The surface covered by the binder was a helix with exposed aliphatic and charged side chains, flanked by strands and by loops bearing acidic and aromatic residues. It belonged to a DUF2188 domain-containing protein from Alphaproteobacteria, and the binder was a nanobody. All structures and binding effects here were predicted by computation, with nothing measured.

Target sequence: MDGSPTKSRYYVVYDDGAWMIQCDGENSEPYMYRNDAFRDAVALAHLDGRNGRLADVIVQSEDDLFRPGWDSTRDSYPPPLVPEH

Starting nanobody: QVQLVESGGGLVQAGGSLRLSCAASGFTGEILAMRWYRQAPGKEREWVAAILVIDDYTYYADSVKGRFTISRDNAKNTVYLQMNSLKPEDTAVYYCNVLEVTRRGLPENYWGQGTQVTVSA

This is the structural model for those sequences.
């Protein structure tokens, strides 16, 4: 009963000393800086959006909570930089 | 084997121009974007410009908008950065970057060795 378009969700997560992009249970190679991981996740989501697919990026913040960082239906490319700790 | 070879760096006076090139080869997956980054001494590496391969849409950091132009040669897998109205604060090692999308839908980054740009006052 899922009539919604497929939505790609990219997670920018910190785990075991590195930042990673997680999508569909798979992890990217590690990134040293959150902004590099975030920018790459947004590039993937932006491509999905240009191909007519819903996509967003969810980012792990300093308090370990996950928050919306970018969405293909309402945000511009390139994304603003997020301050690194 | 993936190779990125940058060229075109050098010493130039403020207000001058340089054109950087990066030849990319050896990719087996789909190239999503070709990009330029730079790193000044004692600073973190920063993104400068990107071009999406699918439609040649271009993006720029605010600090270079209107002065720098990214482009590519479709037939040669080569990306360029035309740098005009150069300022001393543009002094950095400039790195070519290619973002490949793997069959799993995840990104993989490839980096060149960098080319030095020095802008004298």
């Amino acid at each position: 009963m899922d009539g919604s378009p497929t939505k790609s969700r990219y997670y920018v997560v910190y785990d075991d000393g590195a930042w990673m992009i997680q999508c569909d249970g798979e992890n990217s190679e590690p990134y040293m800086y959150r902004n590099d991981a975030f920018r790459d996740a947004v590039a993937l989501a932006h491509l999905d959006g240009r191909n007519g697919r819903l996509a967003d990026v969810i980012v792990q913040s300093e308090d370990d909570l996950f928050r919306p960082g970018w969405d293909s239906t309402r945000d511009s490319y390139p994304p603003p930089l997020v301050p690194e700790h | 084997q993936v190779q990125l070879v940058e060229s075109g760096g050098g010493l130039v006076q403020a207000g001058g121009s340089l054109r950087l090139s990066c030849a990319a080869s050896g990719f087996t997956g789909e190239i999503l974007a070709m990009r330029w980054y730079r790193q000044a001494p004692g600073k973190e590496r920063e993104w400068v410009a990107a071009i999406l391969v699918i439609d040649d849409y271009t993006y720029y950091a605010d600090s270079v908008k209107g002065r720098f132009t990214i482009s590519r040669d479709n037939a040669k897998n080569t990306v360029y950065l035309q740098m005009n109205s150069l300022k001393p604060e543009d002094t950095a090692v400039y790195y070519c970057n290619v973002l490949e999308v793997t069959r799993r839908g995840l990104p993989e980054n490839y980096w060149g060795q960098g080319t030095q740009v020095t802008v004298s006052a």

Numbering runs sequentially along each chain, without an antibody scheme. Each variant was compared with the parent sequence, the best design up to that point, and replacements always refer to the nanobody.

## Variant 1

Asp55Leu/Leu106Thr altered a CDR2 aspartate that grazed target Arg50 and a CDR3 leucine lying against target Glu26 and Asn27. Predicted binding was reduced, and no reliable complex emerged. Losing either the charge near Arg50 or the leucine's nonpolar surface could have been responsible.

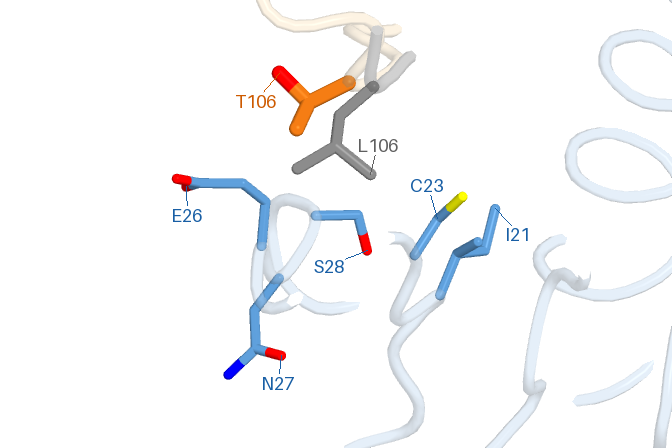
Leu106Thr is shown near target Ile21, Cys23, Glu26, Asn27 and Ser28, with the old side chain gray, the new one orange and target residues blue. In every panel, a dashed line is a polar contact in that particular model; the text follows the consensus of the predictions, so the two can differ.

## Variant 2

In Arg35Phe/Leu52Lys/Asn109Arg, the old arginine had formed a salt bridge with target Asp40, the leucine had brushed target His46, and the asparagine had hydrogen-bonded to target Tyr31 and Asp40. The variant was a poorer predicted binder, with an uncertain placement. Removing both polar partners of Asp40 was a plausible cause.

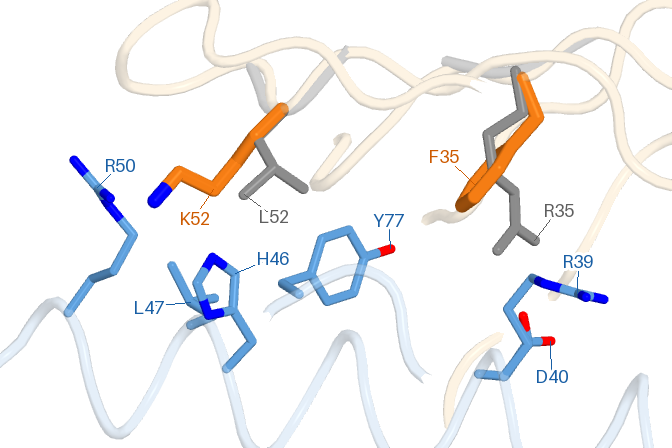
Leu52Lys and Arg35Phe are laid onto the parent's pose near target Arg39, Asp40 and His46.

## Variant 3

Tyr59Ile/Leu99Phe replaced a CDR2 tyrosine resting on target Tyr77 and Pro78 and a CDR3 leucine against target Asp40. The pair was predicted to impair binding. Without a dependable structure, neither change in shape could be singled out.

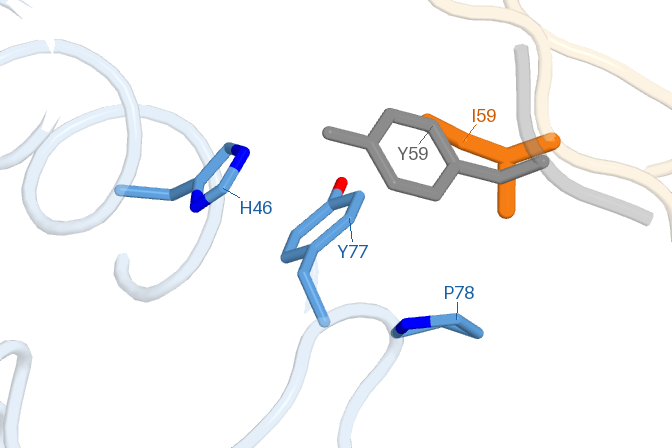
Tyr59Ile is shown beside target Tyr77 and Pro78.

## Variant 4

Leu52Thr/Arg104Phe changed the leucine near target His46 and a CDR3 arginine salt-bridged to target Glu26. Predicted binding was essentially unchanged, so the parent stayed. Thr52 lightly touched target Tyr77, Phe104 found no stable partner, and framework Glu44 gained contact with target Tyr33. The Glu26 salt bridge therefore seemed dispensable.

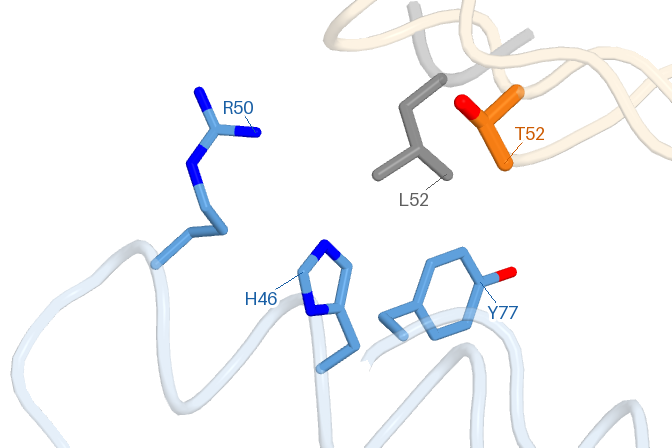
Leu52Thr is shown among target His46, Arg50 and Tyr77.

## Variant 5

Asp55Thr/Tyr57Arg/Leu99Val involved the aspartate near target Arg50, a CDR2 tyrosine with no lasting contact, and the leucine on target Asp40. It was predicted to bind worse and could not be placed with confidence. Making CDR2 more positive near Arg50 may have hurt, as may shortening residue 99.

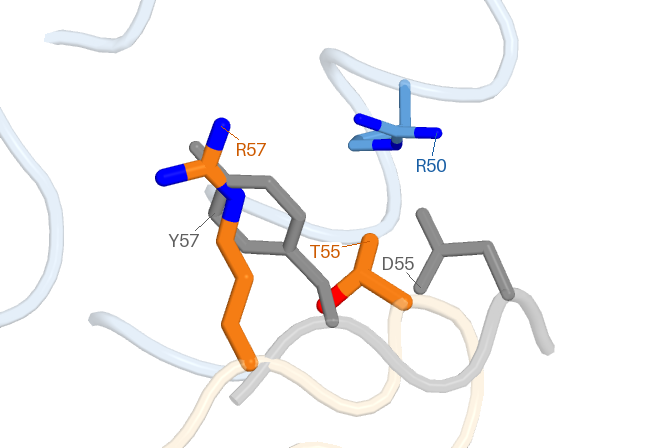
Asp55Thr and Tyr57Arg are shown with target Arg50.

## Variant 6

Leu32Tyr/Tyr59Phe altered the CDR1 leucine nestled against target Ala43, Leu44 and Leu47, and the tyrosine on target Tyr77 and Pro78. Predicted binding was reduced, with no convincing pose. Residue 59 lost only a hydroxyl, so a bulky ring crowding the helix at position 32 was the likelier cause.

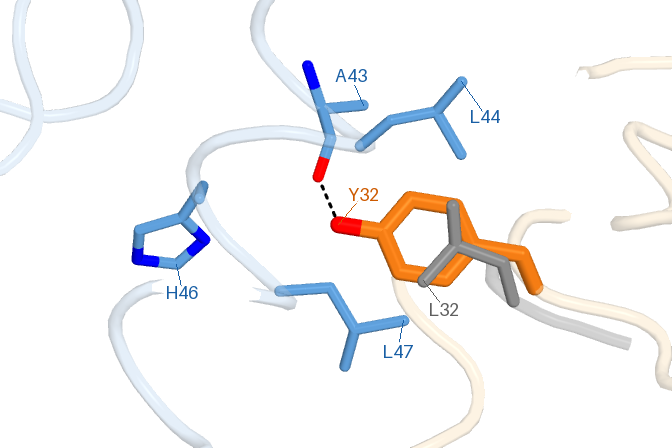
Leu32Tyr is shown against target Ala43, Leu44 and Leu47.

## Variant 7

Val101Ile/Asn109Ser enlarged a CDR3 valine on target Leu44 and shortened the asparagine bonded to target Tyr31 and Asp40. Predicted binding stayed about level, and the parent was retained. Ile101 only skimmed target Leu44 and Leu47, while Ser109 held no steady contact. The asparagine's hydrogen bonds were apparently not essential in this setting.

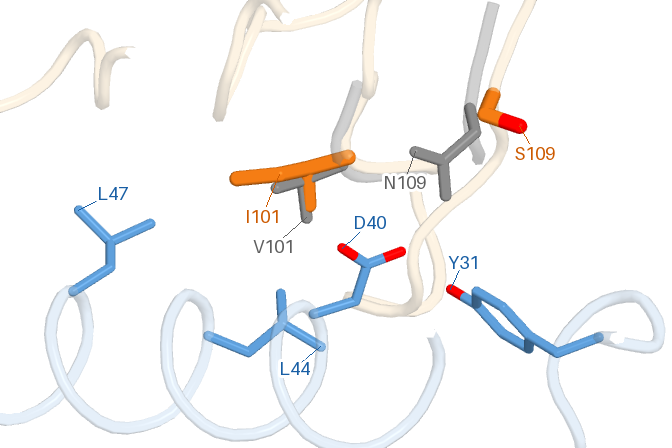
Val101Ile and Asn109Ser are shown with target Tyr31, Asp40, Leu44 and Leu47.

## Variant 8

Arg104Ala/Asn109Asp replaced the arginine paired with target Glu26 and the asparagine that reached target Tyr31 and Asp40. This was a poorer predicted binder, lacking a trustworthy pose. Since variant 4 had tolerated losing the arginine, repulsion between Asp109 and target Asp40 was the more probable explanation.

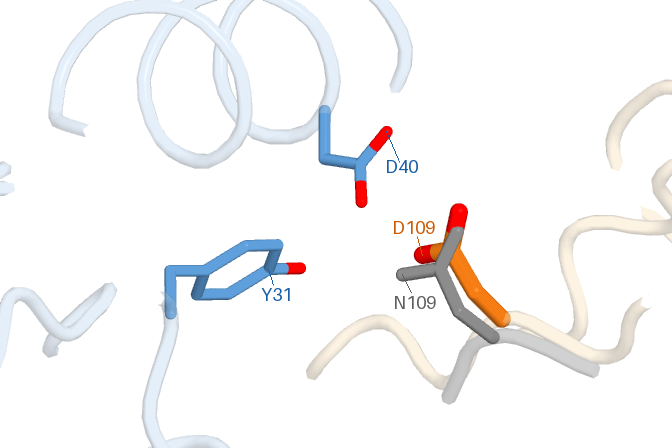
Asn109Asp is shown beside target Tyr31 and Asp40.

## Variant 9

Ile54Gln/Leu99Phe/Glu108Asn changed an isoleucine on target Leu47, the leucine on target Asp40, and a glutamate close to the like-charged target Glu29. Predicted binding was little changed, and the parent stood. Phe99 spread across target Asp40, Ala43 and Leu44, and Asn108 removed the charge conflict. However, Gln54 only grazed target Leu47 and Arg50, and Leu32 lost target Ala43, so gains and losses may have cancelled.

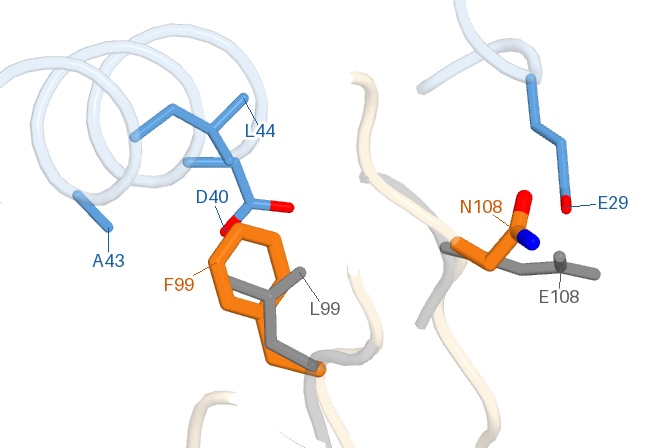
Leu99Phe and Glu108Asn are shown with target Glu29, Asp40, Ala43 and Leu44.

## Variant 10

Leu52Arg/Asn109Trp put large side chains in place of the leucine by target His46 and the asparagine bonded to target Tyr31 and Asp40. These replacements were predicted to impair binding, and the complex became uncertain. As in variant 2, a positive charge at 52 came with bulk at 109, and either might have fitted badly.

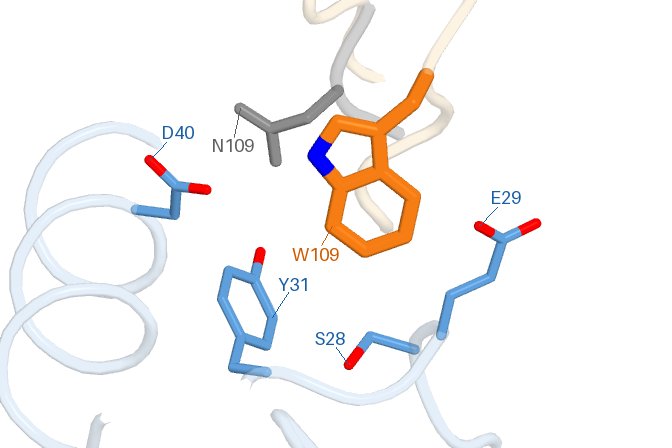
Asn109Trp is shown among target Ser28, Glu29, Tyr31 and Asp40.

## Variant 11

Tyr59Lys/Gly105Leu replaced the tyrosine on target Tyr77 and Pro78 and a CDR3 glycine just within reach of target Tyr10 and Leu44. The variant was predicted to bind worse, with no settled pose. Lysine may have suited the ring surfaces poorly, or leucine may have strained CDR3.

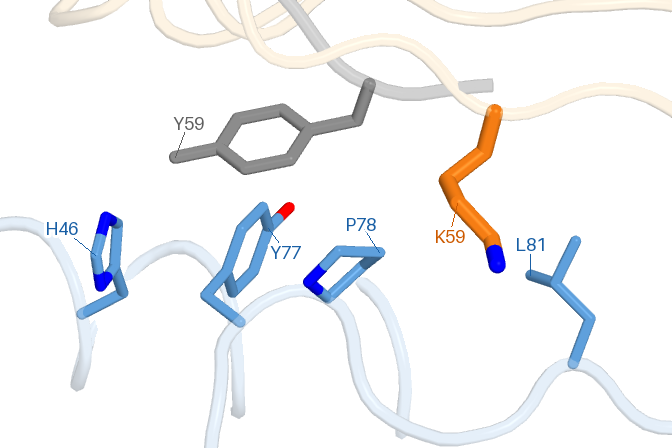
Tyr59Lys is shown near target His46, Tyr77 and Pro78.

## Variant 12

Tyr57Leu/Tyr59Ser exchanged two CDR2 tyrosines, the first without a steady partner and the second on target Tyr77 and Pro78. Predicted binding was improved, and this became the parent sequence. Leu57 took over the contact with Tyr77, while Ser59 kept Pro78. Leu52 now packed against target His46, Asp55 hydrogen-bonded to it, and Glu44 met target Tyr33. Together, the smaller side chains probably let CDR2 settle closer.

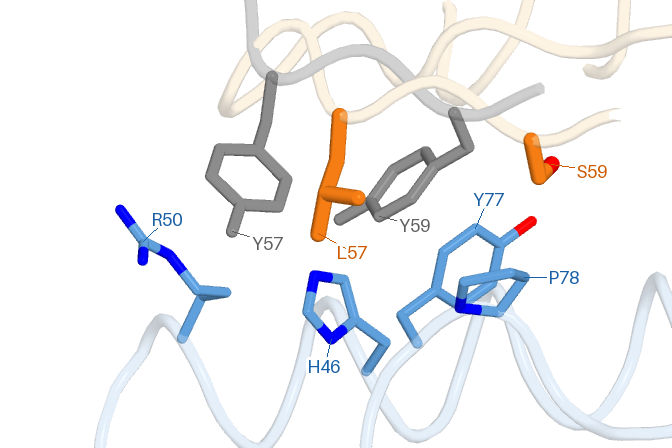
Tyr57Leu and Tyr59Ser are shown with target His46, Arg50, Tyr77 and Pro78.

## Variant 13

Leu32Ile/Glu108Tyr changed the leucine on target Ala43, Leu44 and Leu47, and a glutamate that had no stable contact in this parent. The variant was a better predicted binder and was carried forward. Ile32 preserved the helix contacts, and Tyr108 lay against target Glu29. Trading a negative charge for a ring beside that acidic residue plausibly helped, although it was not tested alone.

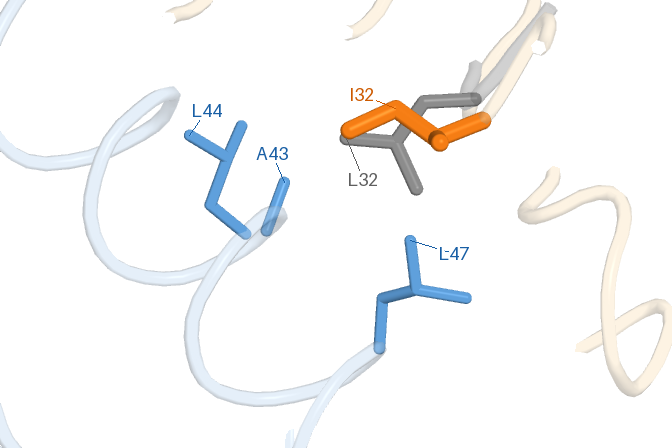
Leu32Ile is shown against target Ala43, Leu44 and Leu47.

## Variant 14

Ala33Met/Val101Ile enlarged a CDR1 alanine with no steady contact and the valine on target Leu44. Predicted binding was reduced. Ile101 kept Leu44 and Met33 reached target Tyr77, but Leu52 lost its own contact with Tyr77, and the bond from Asp55 to target His46 disappeared. Methionine may have disturbed the seating of CDR2.

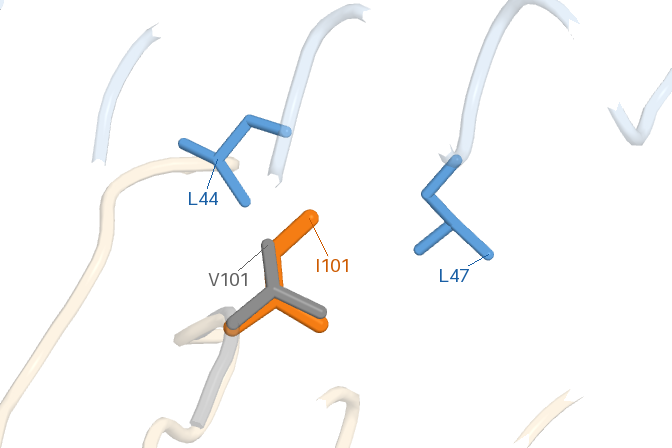
Val101Ile is shown beside target Leu44 and Leu47.

## Variant 15

Ala33Met/Asn109Ser paired the same alanine replacement with shortening of the asparagine bonded to target Tyr31 and Asp40. It was predicted to bind far worse. Met33 again touched target Tyr77, Ser109 had no partner, and framework Arg45 lost its salt bridge to target Asp36. Serine had been tolerated in variant 7, so the methionine, or the combination in this newer parent, was suspect.

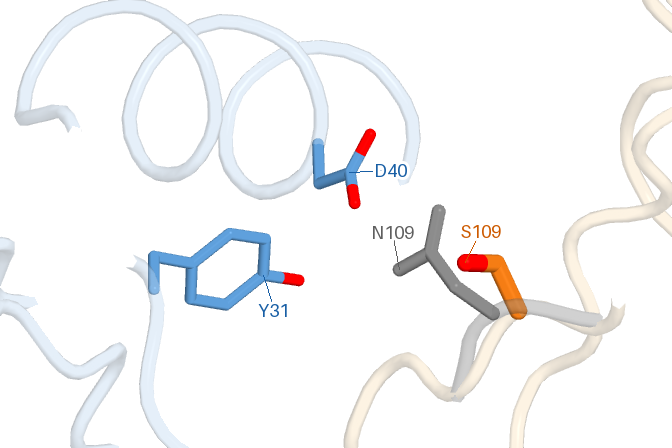
Asn109Ser is shown beside target Tyr31 and Asp40.

## Variant 16

Gly29Asn/Arg104Ala/Gly105Asn altered a CDR1 glycine without steady contacts, the arginine paired with target Glu26, and the glycine near target Tyr10 and Leu44. The set was predicted to improve binding and became the parent sequence. Asn29 stayed free, Ala104 rested on Glu26, and Asn105 hydrogen-bonded to Tyr10. Leu106 gained target Ile21 and Cys23, and Glu30 reached target Leu47 as Ile32 left it. The new bond and a reseated CDR3 may have outweighed the losses, which included Arg45's salt bridge and Pro107's contact with target Ser28.

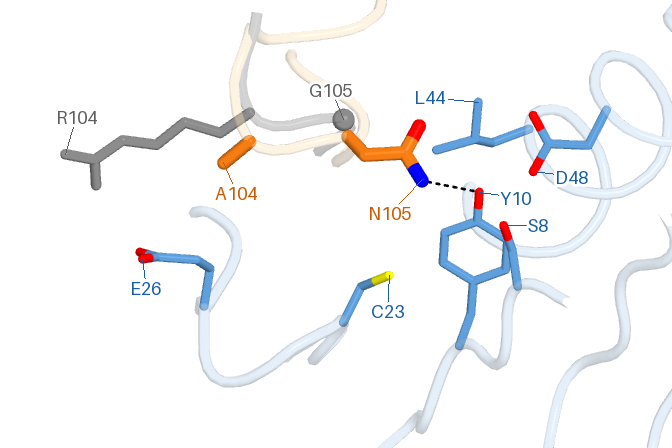
Arg104Ala and Gly105Asn are shown with target Tyr10, Cys23, Glu26 and Leu44.

## Variant 17

Glu30Ser/Ala33Met/Glu100Arg changed the glutamate on target Leu47 and two residues lacking stable contacts. The result was a much poorer predicted binder. Ser30 and Arg100 had no steady partners, while Met33 pressed on target Ala43 and Tyr77. Ile32 regained Leu47, but Leu52 lost Tyr77, Ile54 lost target Arg50, and Glu44 lost a hydrogen bond to target Tyr33. Every variant containing Met33 had fared worse, suggesting that it crowded the interface, though it was never tried alone.

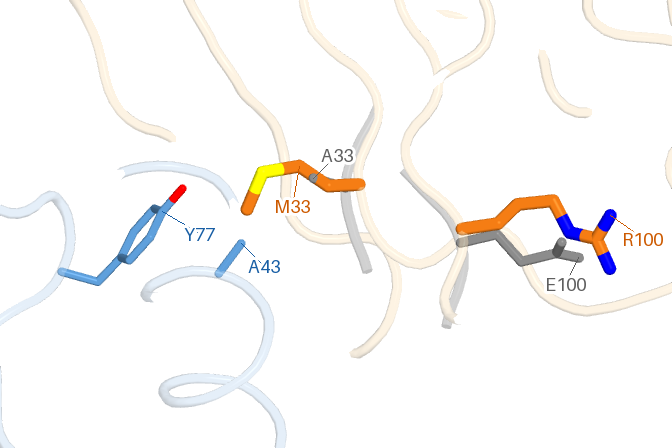
Ala33Met and Glu100Arg are shown with target Ala43 and Tyr77.

## The resulting interface

Variant 16 was the best design overall, a far better predicted binder than the start, with a confidently modelled interface. It carried Gly29Asn/Leu32Ile/Tyr57Leu/Tyr59Ser/Arg104Ala/Gly105Asn/Glu108Tyr.

Final nanobody: QVQLVESGGGLVQAGGSLRLSCAASGFTNEIIAMRWYRQAPGKEREWVAAILVIDDLTSYADSVKGRFTISRDNAKNTVYLQMNSLKPEDTAVYYCNVLEVTRANLPYNYWGQGTQVTVSA

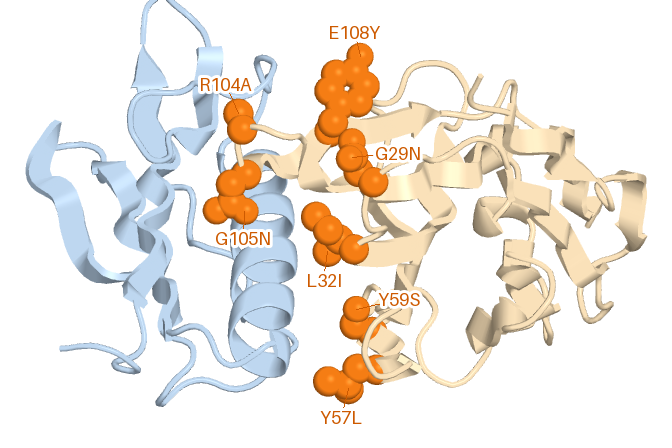
The final complex is shown with the target pale blue, the nanobody pale orange and side chains that differ from the start as orange spheres.

On the target helix, the predictions favored aliphatic side chains at binder positions 32, 54, 99 and 101, covering Asp40, Ala43, Leu44 and Leu47, with Arg35 and Asn109 as polar partners for Asp40. In CDR2, they favored leucines at 52 and 57 against target Tyr77, a small Ser59 on target Pro78, and Asp55 pairing with target His46 and Arg50. In CDR3, the preferred arrangement had Asn105 bonding to target Tyr10, Leu106 and Pro107 packing around target Ile21, and an uncharged ring at 108 against target Glu29. Position 104 did not need a positive charge.

Since replacements always came in groups, the warnings remained inferences. The predictions disfavored designs with methionine at 33, tyrosine at 32, a positive charge at 52, loss of the aspartate at 55, or a bulky or acidic residue at 109.